Nanobody mutations against a Dietzia RelE/ParE family toxin

The target was a RelE/ParE family toxin from a Dietzia type II toxin-antitoxin system.

Target sequence: MDVEYATKKLERTCNSSRLLKKEFGAPAGKAVEKRIVQLRTADCMDDLKYVTGKWHEMSGDLKGEWAAHLTPNWRIVVVPVGNDAVQVVRIEDYH

Starting nanobody, numbered sequentially along the chain: EVQLVESGGGLVQPGGSLRLSCAASGFDFDDYYMSWVRQAPGKGLEWVSYIGYDGKKINYADSVKGRFTISRDNSKNTLYLQMNSLRAEDTASYYCARNVYNPYYFDVWGQGTLVTVSS

Modelled complex:
Amino acid sequence: MDVEYATKKLERTCNSSRLLKKEFGAPAGKAVEKRIVQLRTADCMDDLKYVTGKWHEMSGDLKGEWAAHLTPNWRIVVVPVGNDAVQVVRIEDYH
Amino acid sequence: EVQLVESGGGLVQPGGSLRLSCAASGFDFDDYYMSWVRQAPGKGLEWVSYIGYDGKKINYADSVKGRFTISRDNSKNTLYLQMNSLRAEDTASYYCARNVYNPYYFDVWGQGTLVTVSS
């Protein structure tokens, strides 16, 4: 799928291993890189059910959000855009 | 200190055109997706259009496709909506909104500008 980003800052951060490590630490930063590769490789959201990271659809909003685990305390949240794209919305700590 | 201020609303005949502007201040305008949202009298909010932070990702509600054009000028911190072929059903208050981490969530709103389409 085509991977988009909700903000310019998020795009810059997610495309830099150094900024990912600085912002989220090495384990979570590496996990973000893996989740983005998974998103790029997948043809649709349903494909994510067959890869690591515990991808799941969250509670129903306007378009529904999907999340994957990065570490026990951190997750990546995305939203599908049409049938062939996905937007990275946020990376958050959710103790 | 974060502000969005809409302008350019008014009374226009069916088939007419208007250009709305939204001046942004107090934040890094070129970091965010921006949206137009409208509310017809006595009705709920209807999302109209969004534009990505660099102006490349654009989307419209089906009700306005081909008639409305969203744009932005990041050097002026300004969002625009060109509205052509206006219809009576386009009568609404038009709000500029900042998207937050989702193209469908908005955390900063303007006061709105009224567009009335009437013969």
């Amino acid at each position: 799928m085509d991977v988009e980003y909700a903000t310019k800052k998020l795009e810059r951060t997610c495309n830099s291993s150094r900024l990912l490590k600085k912002e989220f630490g090495a384990p979570a930063g590496k996990a973000v890189e893996k989740r983005i590769v998974q998103l790029r490789t997948a043809d649709c959201m349903d494909d994510l059910k067959y890869v690591t990271g515990k991808w799941h659809e969250m509670s129903g909003d306007l378009k529904g959000e999907w999340a994957a685990h990065l570490t026990p305390n951190w997750r990546i949240v995305v939203v599908p855009v049409g049938n062939d794209a996905v937007q990275v919305v946020r990376i958050e700590d959710y103790h | 200190e974060v502000q969005l201020v809409e302008s350019g609303g008014g009374l226009v005949q069916p088939g007419g055109s208007l250009r709305l502007s939204c001046a942004a201040s107090g934040f890094d305008f070129d970091d965010y997706y921006m949206s137009w949202v409208r509310q017809a009298p006595g009705k709920g909010l209807e999302w109209v259009s969004y534009i990505g932070y660099d102006g490349k990702k654009i989307n419209y509600a089906d009700s306005v496709k081909g008639r409305f054009t969203i744009s932005r000028d990041n050097s002026k911190n300004t969002l625009y909506l060109q509205m052509n072929s206006l219809r009576a059903e386009d009568t609404a208050s038009y709000y500029c909104a900042r998207n937050v981490y989702n193209p469908y969530y908005f955390d900063v709103w303007g006061q709105g500008t009224l567009v009335t389409v009437s013969s």

Every structure and every effect on binding here came from a computational assessment of the modelled interface, and none was measured.

1. Changing the nanobody's Y to M at position 33 and P to S at position 103 gave a large predicted loss. Y33 in CDR1 had rested against target A6, while P103 in CDR3 only grazed target Q87. The mutant could not be placed reliably. Losing the aromatic ring was a plausible cause, though removing proline could also have loosened CDR3. The starting design remained the template.

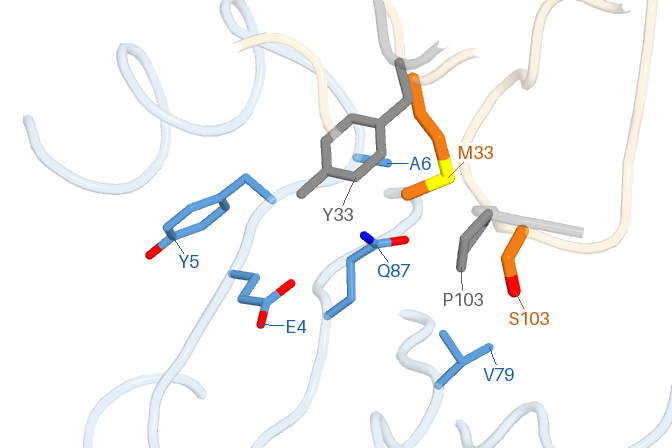
Y to M at position 33 and P to S at position 103, with old side chains gray, new ones orange, and target residues including A6 and Q87 blue. Each close-up shows one of several predicted models, with close polar atoms joined by dashes; the text counts only contacts that most of the models share.

2. Y to W at position 33, with Y to D at position 104, produced a predicted gain. W33 kept the contact with target A6, reached target E4 and hydrogen-bonded to the backbone of target Y5. In CDR3, position 104 lost a faint contact with target K63, while Y101 picked up target V79 and N102 made a backbone hydrogen bond to target Q87. Tryptophan's broader ring and NH donor probably helped, although neither mutation was tested alone. Both entered the template.

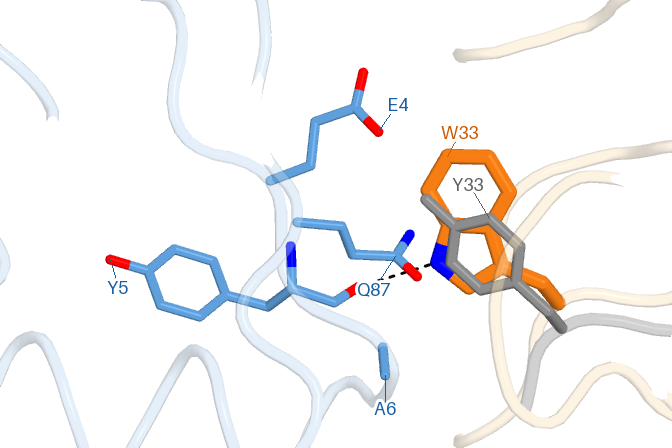
Y to W at position 33, beside target E4, Y5, A6 and Q87.

3. Pairing D to E at position 30 with W to L at position 33 brought a large predicted loss. Binder D30 had formed a salt bridge with target K8, and glutamate preserved the charge. Leucine could supply neither W33's flat face nor its side-chain hydrogen bond, making it the likelier culprit, but no dependable pose emerged to check this.

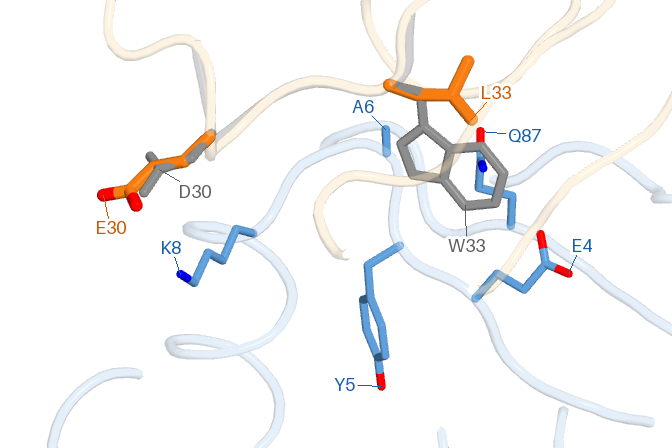
D to E at position 30 and W to L at position 33, overlaid on the template's pose near target E4, A6 and K8.

4. For D to Q at position 31 plus Y to R at position 53, the predicted loss was large. Binder D31 had hydrogen-bonded to the backbone of target K8 and K9. Y53 in CDR2 had lain against target T7, K8 and E11, hydrogen-bonding to E11. The mutant's placement was uncertain, but removing an acid and adding a base near these lysines may have been unfavorable.

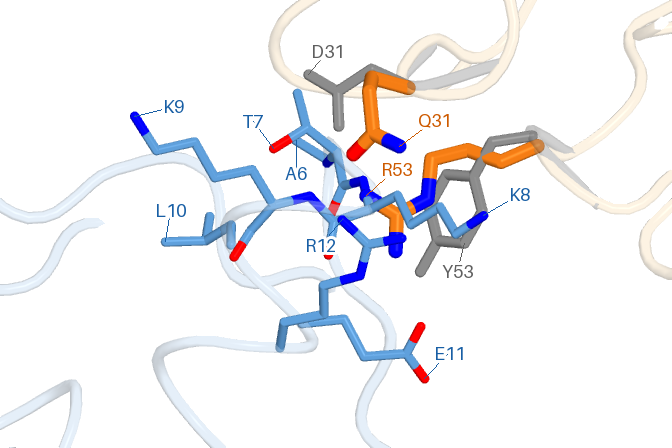
D to Q at position 31 and Y to R at position 53, overlaid on the template's pose near target K8, K9 and E11.

5. Y to K at position 105 and F to Y at position 106 yielded a predicted gain, and both were carried forward. Binder Y105 had only brushed target K63, and neither K105 nor either residue at position 106 touched the target consistently. The contacts did not explain the improvement.

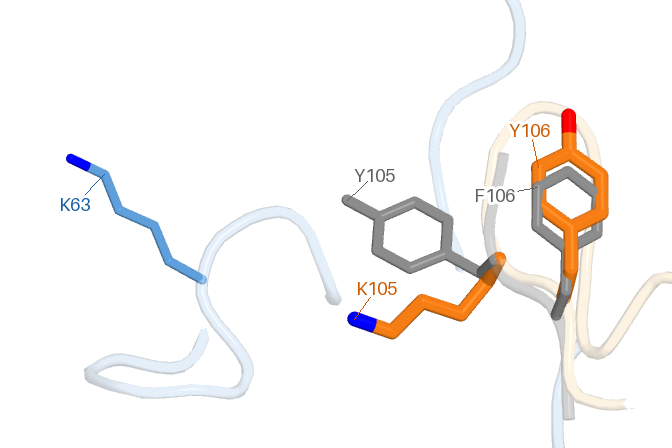
Y to K at position 105 and F to Y at position 106, with target K63.

6. The mutant with Y to R at position 53 and N to D at position 102 showed a large predicted loss. It had no trustworthy pose. Arginine again displaced the ring lying along target T7, K8 and E11. Binder N102 had bonded to target Q87 through its backbone, which aspartate could in principle also do, though the added charge might have interfered.

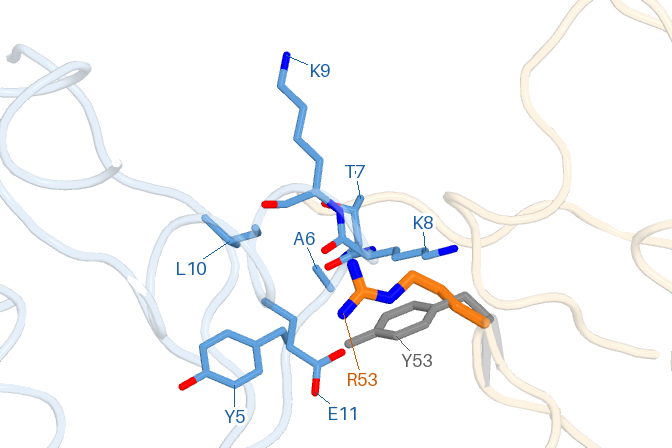
Y to R at position 53, superimposed on the template's pose by target T7, K8 and E11.

7. Y to Q at position 53, combined with N to Y at position 102, led to a large predicted loss. No convincing complex emerged. Glutamine could have offered target E11 a hydrogen bond, but lacked tyrosine's packing surface. A bulky ring at binder position 102 might also have disturbed the loop beside target Q87.

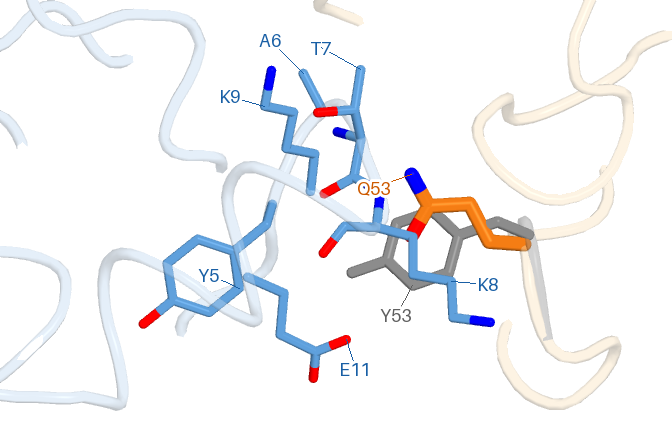
Y to Q at position 53, superimposed on the template's pose by target T7, K8 and E11.

8. Mutating Y to P at position 32 and G to S at position 52 gave a predicted gain, and this mutant became the template. Binder Y32 had leaned on target T7, whereas P32 only skimmed target A6. Position 52 made no lasting target contact before or after. Proline and serine may have restrained CDR1 and CDR2 in useful shapes, but the contacts themselves offered no explanation.

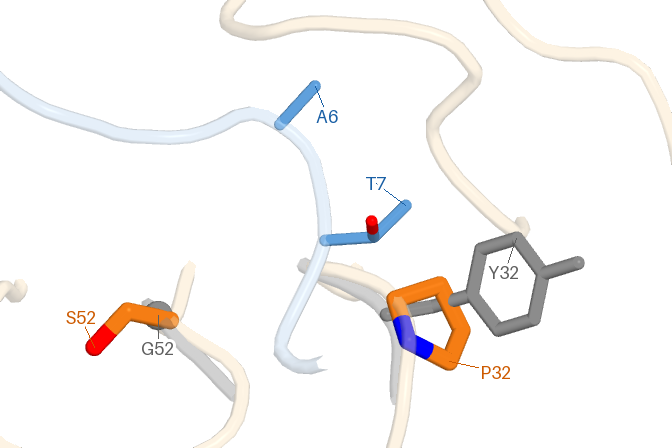
Y to P at position 32 and G to S at position 52, with target A6 and T7.

9. With P to T at position 32 and Y to A at position 53 came a large predicted loss. The mutant's pose was unreliable. Binder P32 had hardly touched target A6, so stripping away Y53's ring and its hydrogen bond to target E11 seemed the stronger explanation, although CDR1 might also have changed shape.

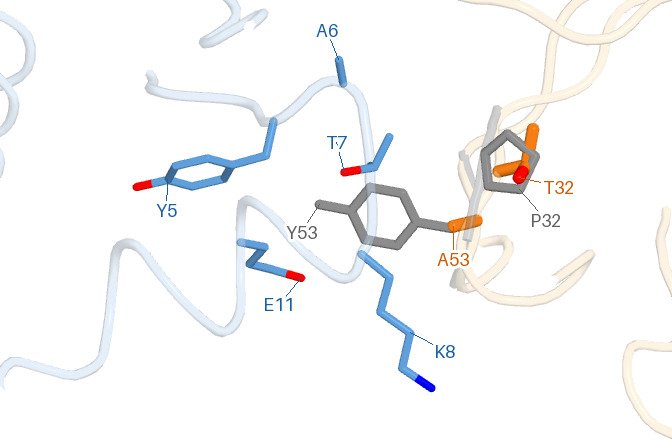
P to T at position 32 and Y to A at position 53, overlaid on the template's pose near target A6, T7 and E11.

10. D to V at position 31 and P to Y at position 32 resulted in a large predicted loss. V31 retained D31's contact with target T7 and its backbone-to-backbone bond with target K8. It also nestled against target K9, but lost the additional hydrogen bonds to the K8 and K9 backbone. Binder Y32 regained target T7. The extra packing apparently did not make up for losing those bonds, the proline, or both.

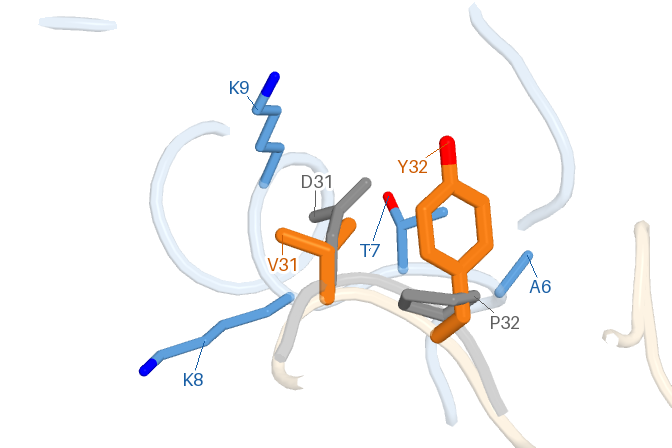
D to V at position 31 and P to Y at position 32, beside target T7, K8 and K9.

11. Substituting D to E at position 31 and W to F at position 33 produced a predicted loss. E31 kept the hydrogen bonds to the backbone of target K8 and K9, while its packing shifted from target T7 to K9. F33 only grazed the target and lacked the bond to its Y5 backbone, which binder Y53 now made instead. The smaller ring probably filled the site less well, though the longer acid could have contributed.

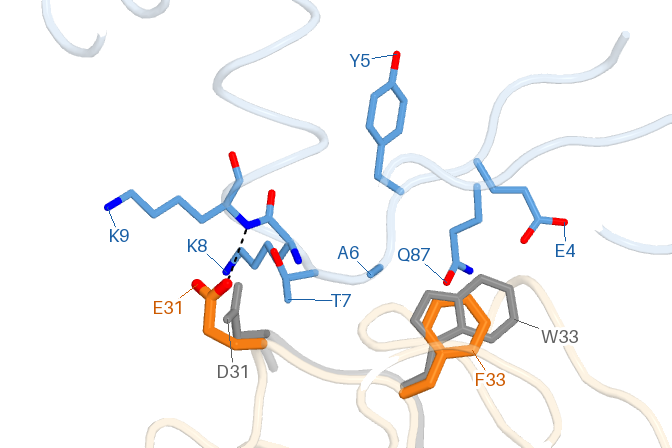
D to E at position 31 and W to F at position 33, with target E4 through K9 and Q87.

12. Y to Q at position 53 alongside N to I at position 102 registered a large predicted loss. The mutant could not be positioned with confidence. Losing the ring against target T7, K8 and E11 was again a likely cause, but an effect of isoleucine near target Q87 could not be excluded.

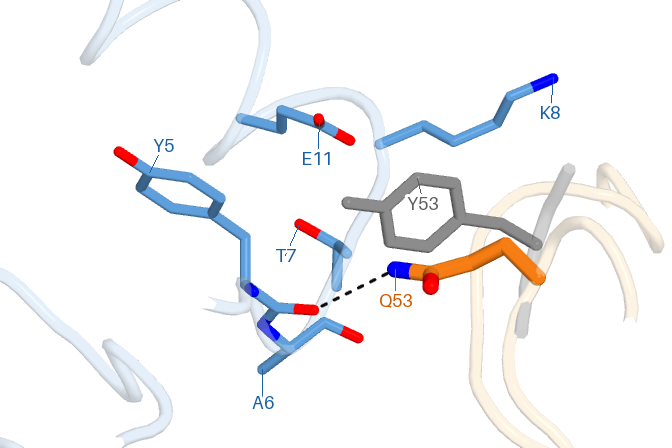
Y to Q at position 53, with target T7, K8 and E11.

13. When D to L at position 31 accompanied Y to F at position 101, the result was a large predicted loss. Binder Y101 had sat against target E65, V79 and V89 and hydrogen-bonded to E65. Phenylalanine lacked its hydroxyl, and leucine's side chain could not bond to the target backbone at K8 and K9. With no credible pose, either polar group, or both, could have mattered.

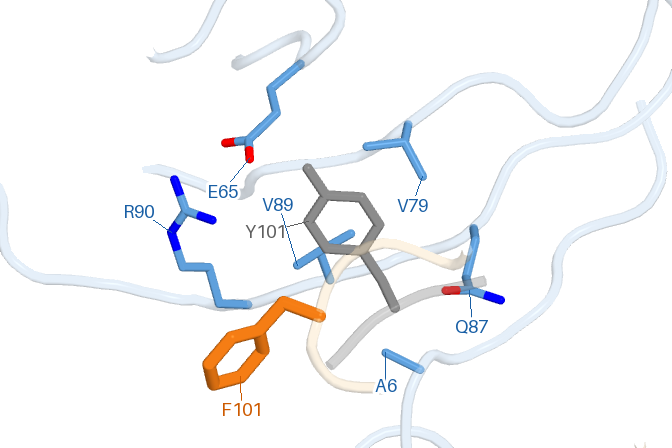
Y to F at position 101, overlaid on the template's pose near target E65, V79 and V89.

14. W to L at position 33 and K to N at position 57 caused a large predicted loss. K57 in CDR2 had formed salt bridges with target D2 and E4, and binder W33 had also pressed against E4. Removing both charge and ring probably undermined the hold on this acidic strand, though the mutant's placement remained unresolved.

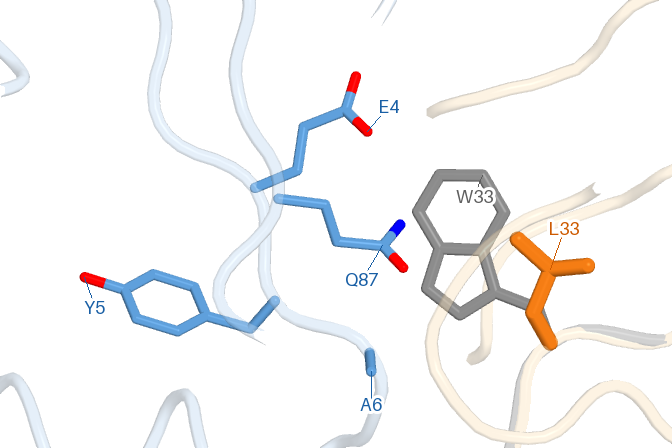
W to L at position 33, superimposed on the template's pose by target E4, Y5 and A6.

15. The mutant carrying D to N at position 31 and V to Y at position 100 came out as a predicted loss. N31 reproduced D31's contacts with target T7, K8 and K9, while Y100 lost V100's light touch on target A6. Those contacts explained little. Giving up a negative charge beside the target lysines, or adding bulk to CDR3, might have been responsible.

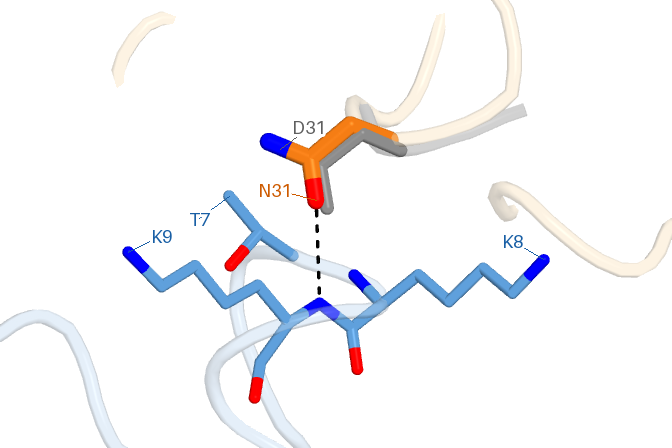
D to N at position 31, beside target T7, K8 and K9.

16. P to Y at position 32 with Y to G at position 101 gave a large predicted loss. G101 made only glancing contact with target V79 and V89, and the hydrogen bond to target E65 disappeared. Binder Y32 met target T7, but binder D31 no longer did, and binder N102 lost its bond to target Q87. Removing the CDR3 ring was probably costly, with the CDR1 mutation possibly adding to the damage.

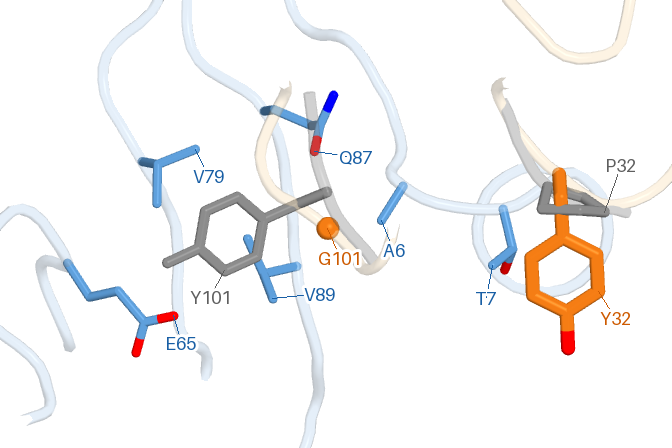
P to Y at position 32 and Y to G at position 101, with target T7, E65, V79 and V89.

The best design was mutant 8, a large predicted gain over the start, with a confidently modelled interface. It had accumulated P32, W33, S52, D104, K105 and Y106.

Final sequence: EVQLVESGGGLVQPGGSLRLSCAASGFDFDDPWMSWVRQAPGKGLEWVSYISYDGKKINYADSVKGRFTISRDNSKNTLYLQMNSLRAEDTASYYCARNVYNPDKYDVWGQGTLVTVSS

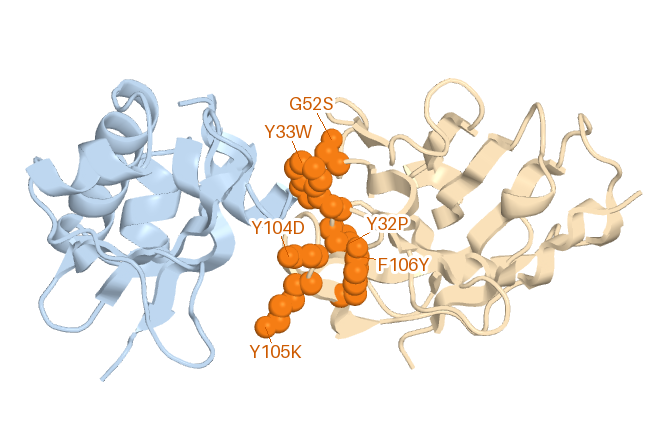
The whole final complex, with the target pale blue, the binder pale orange and side chains differing from the start as orange spheres.

Against this target, the predictions favored aromatic side chains that could also hydrogen-bond: binder W33 on target E4, Y5 and A6, binder Y53 along target T7, K8 and E11, and binder Y101 against target E65, V79 and V89. Complementary charges flanked them, with binder D30 pairing with target K8, binder D31 engaging the target backbone at K8 and K9, and binder K57 meeting target D2 and E4. Binder N102 added a backbone bond to target Q87.

Because mutations came in pairs, each position's preference remained an inference. The predictions favored keeping the P32/S52 and K105/Y106 pairs despite their scant target contact. They disfavored smaller or nonaromatic residues at binder positions 33, 53 and 101, removal of the charge at 57, and every replacement tried at 31 and 102, even those as conservative as E or N for D31.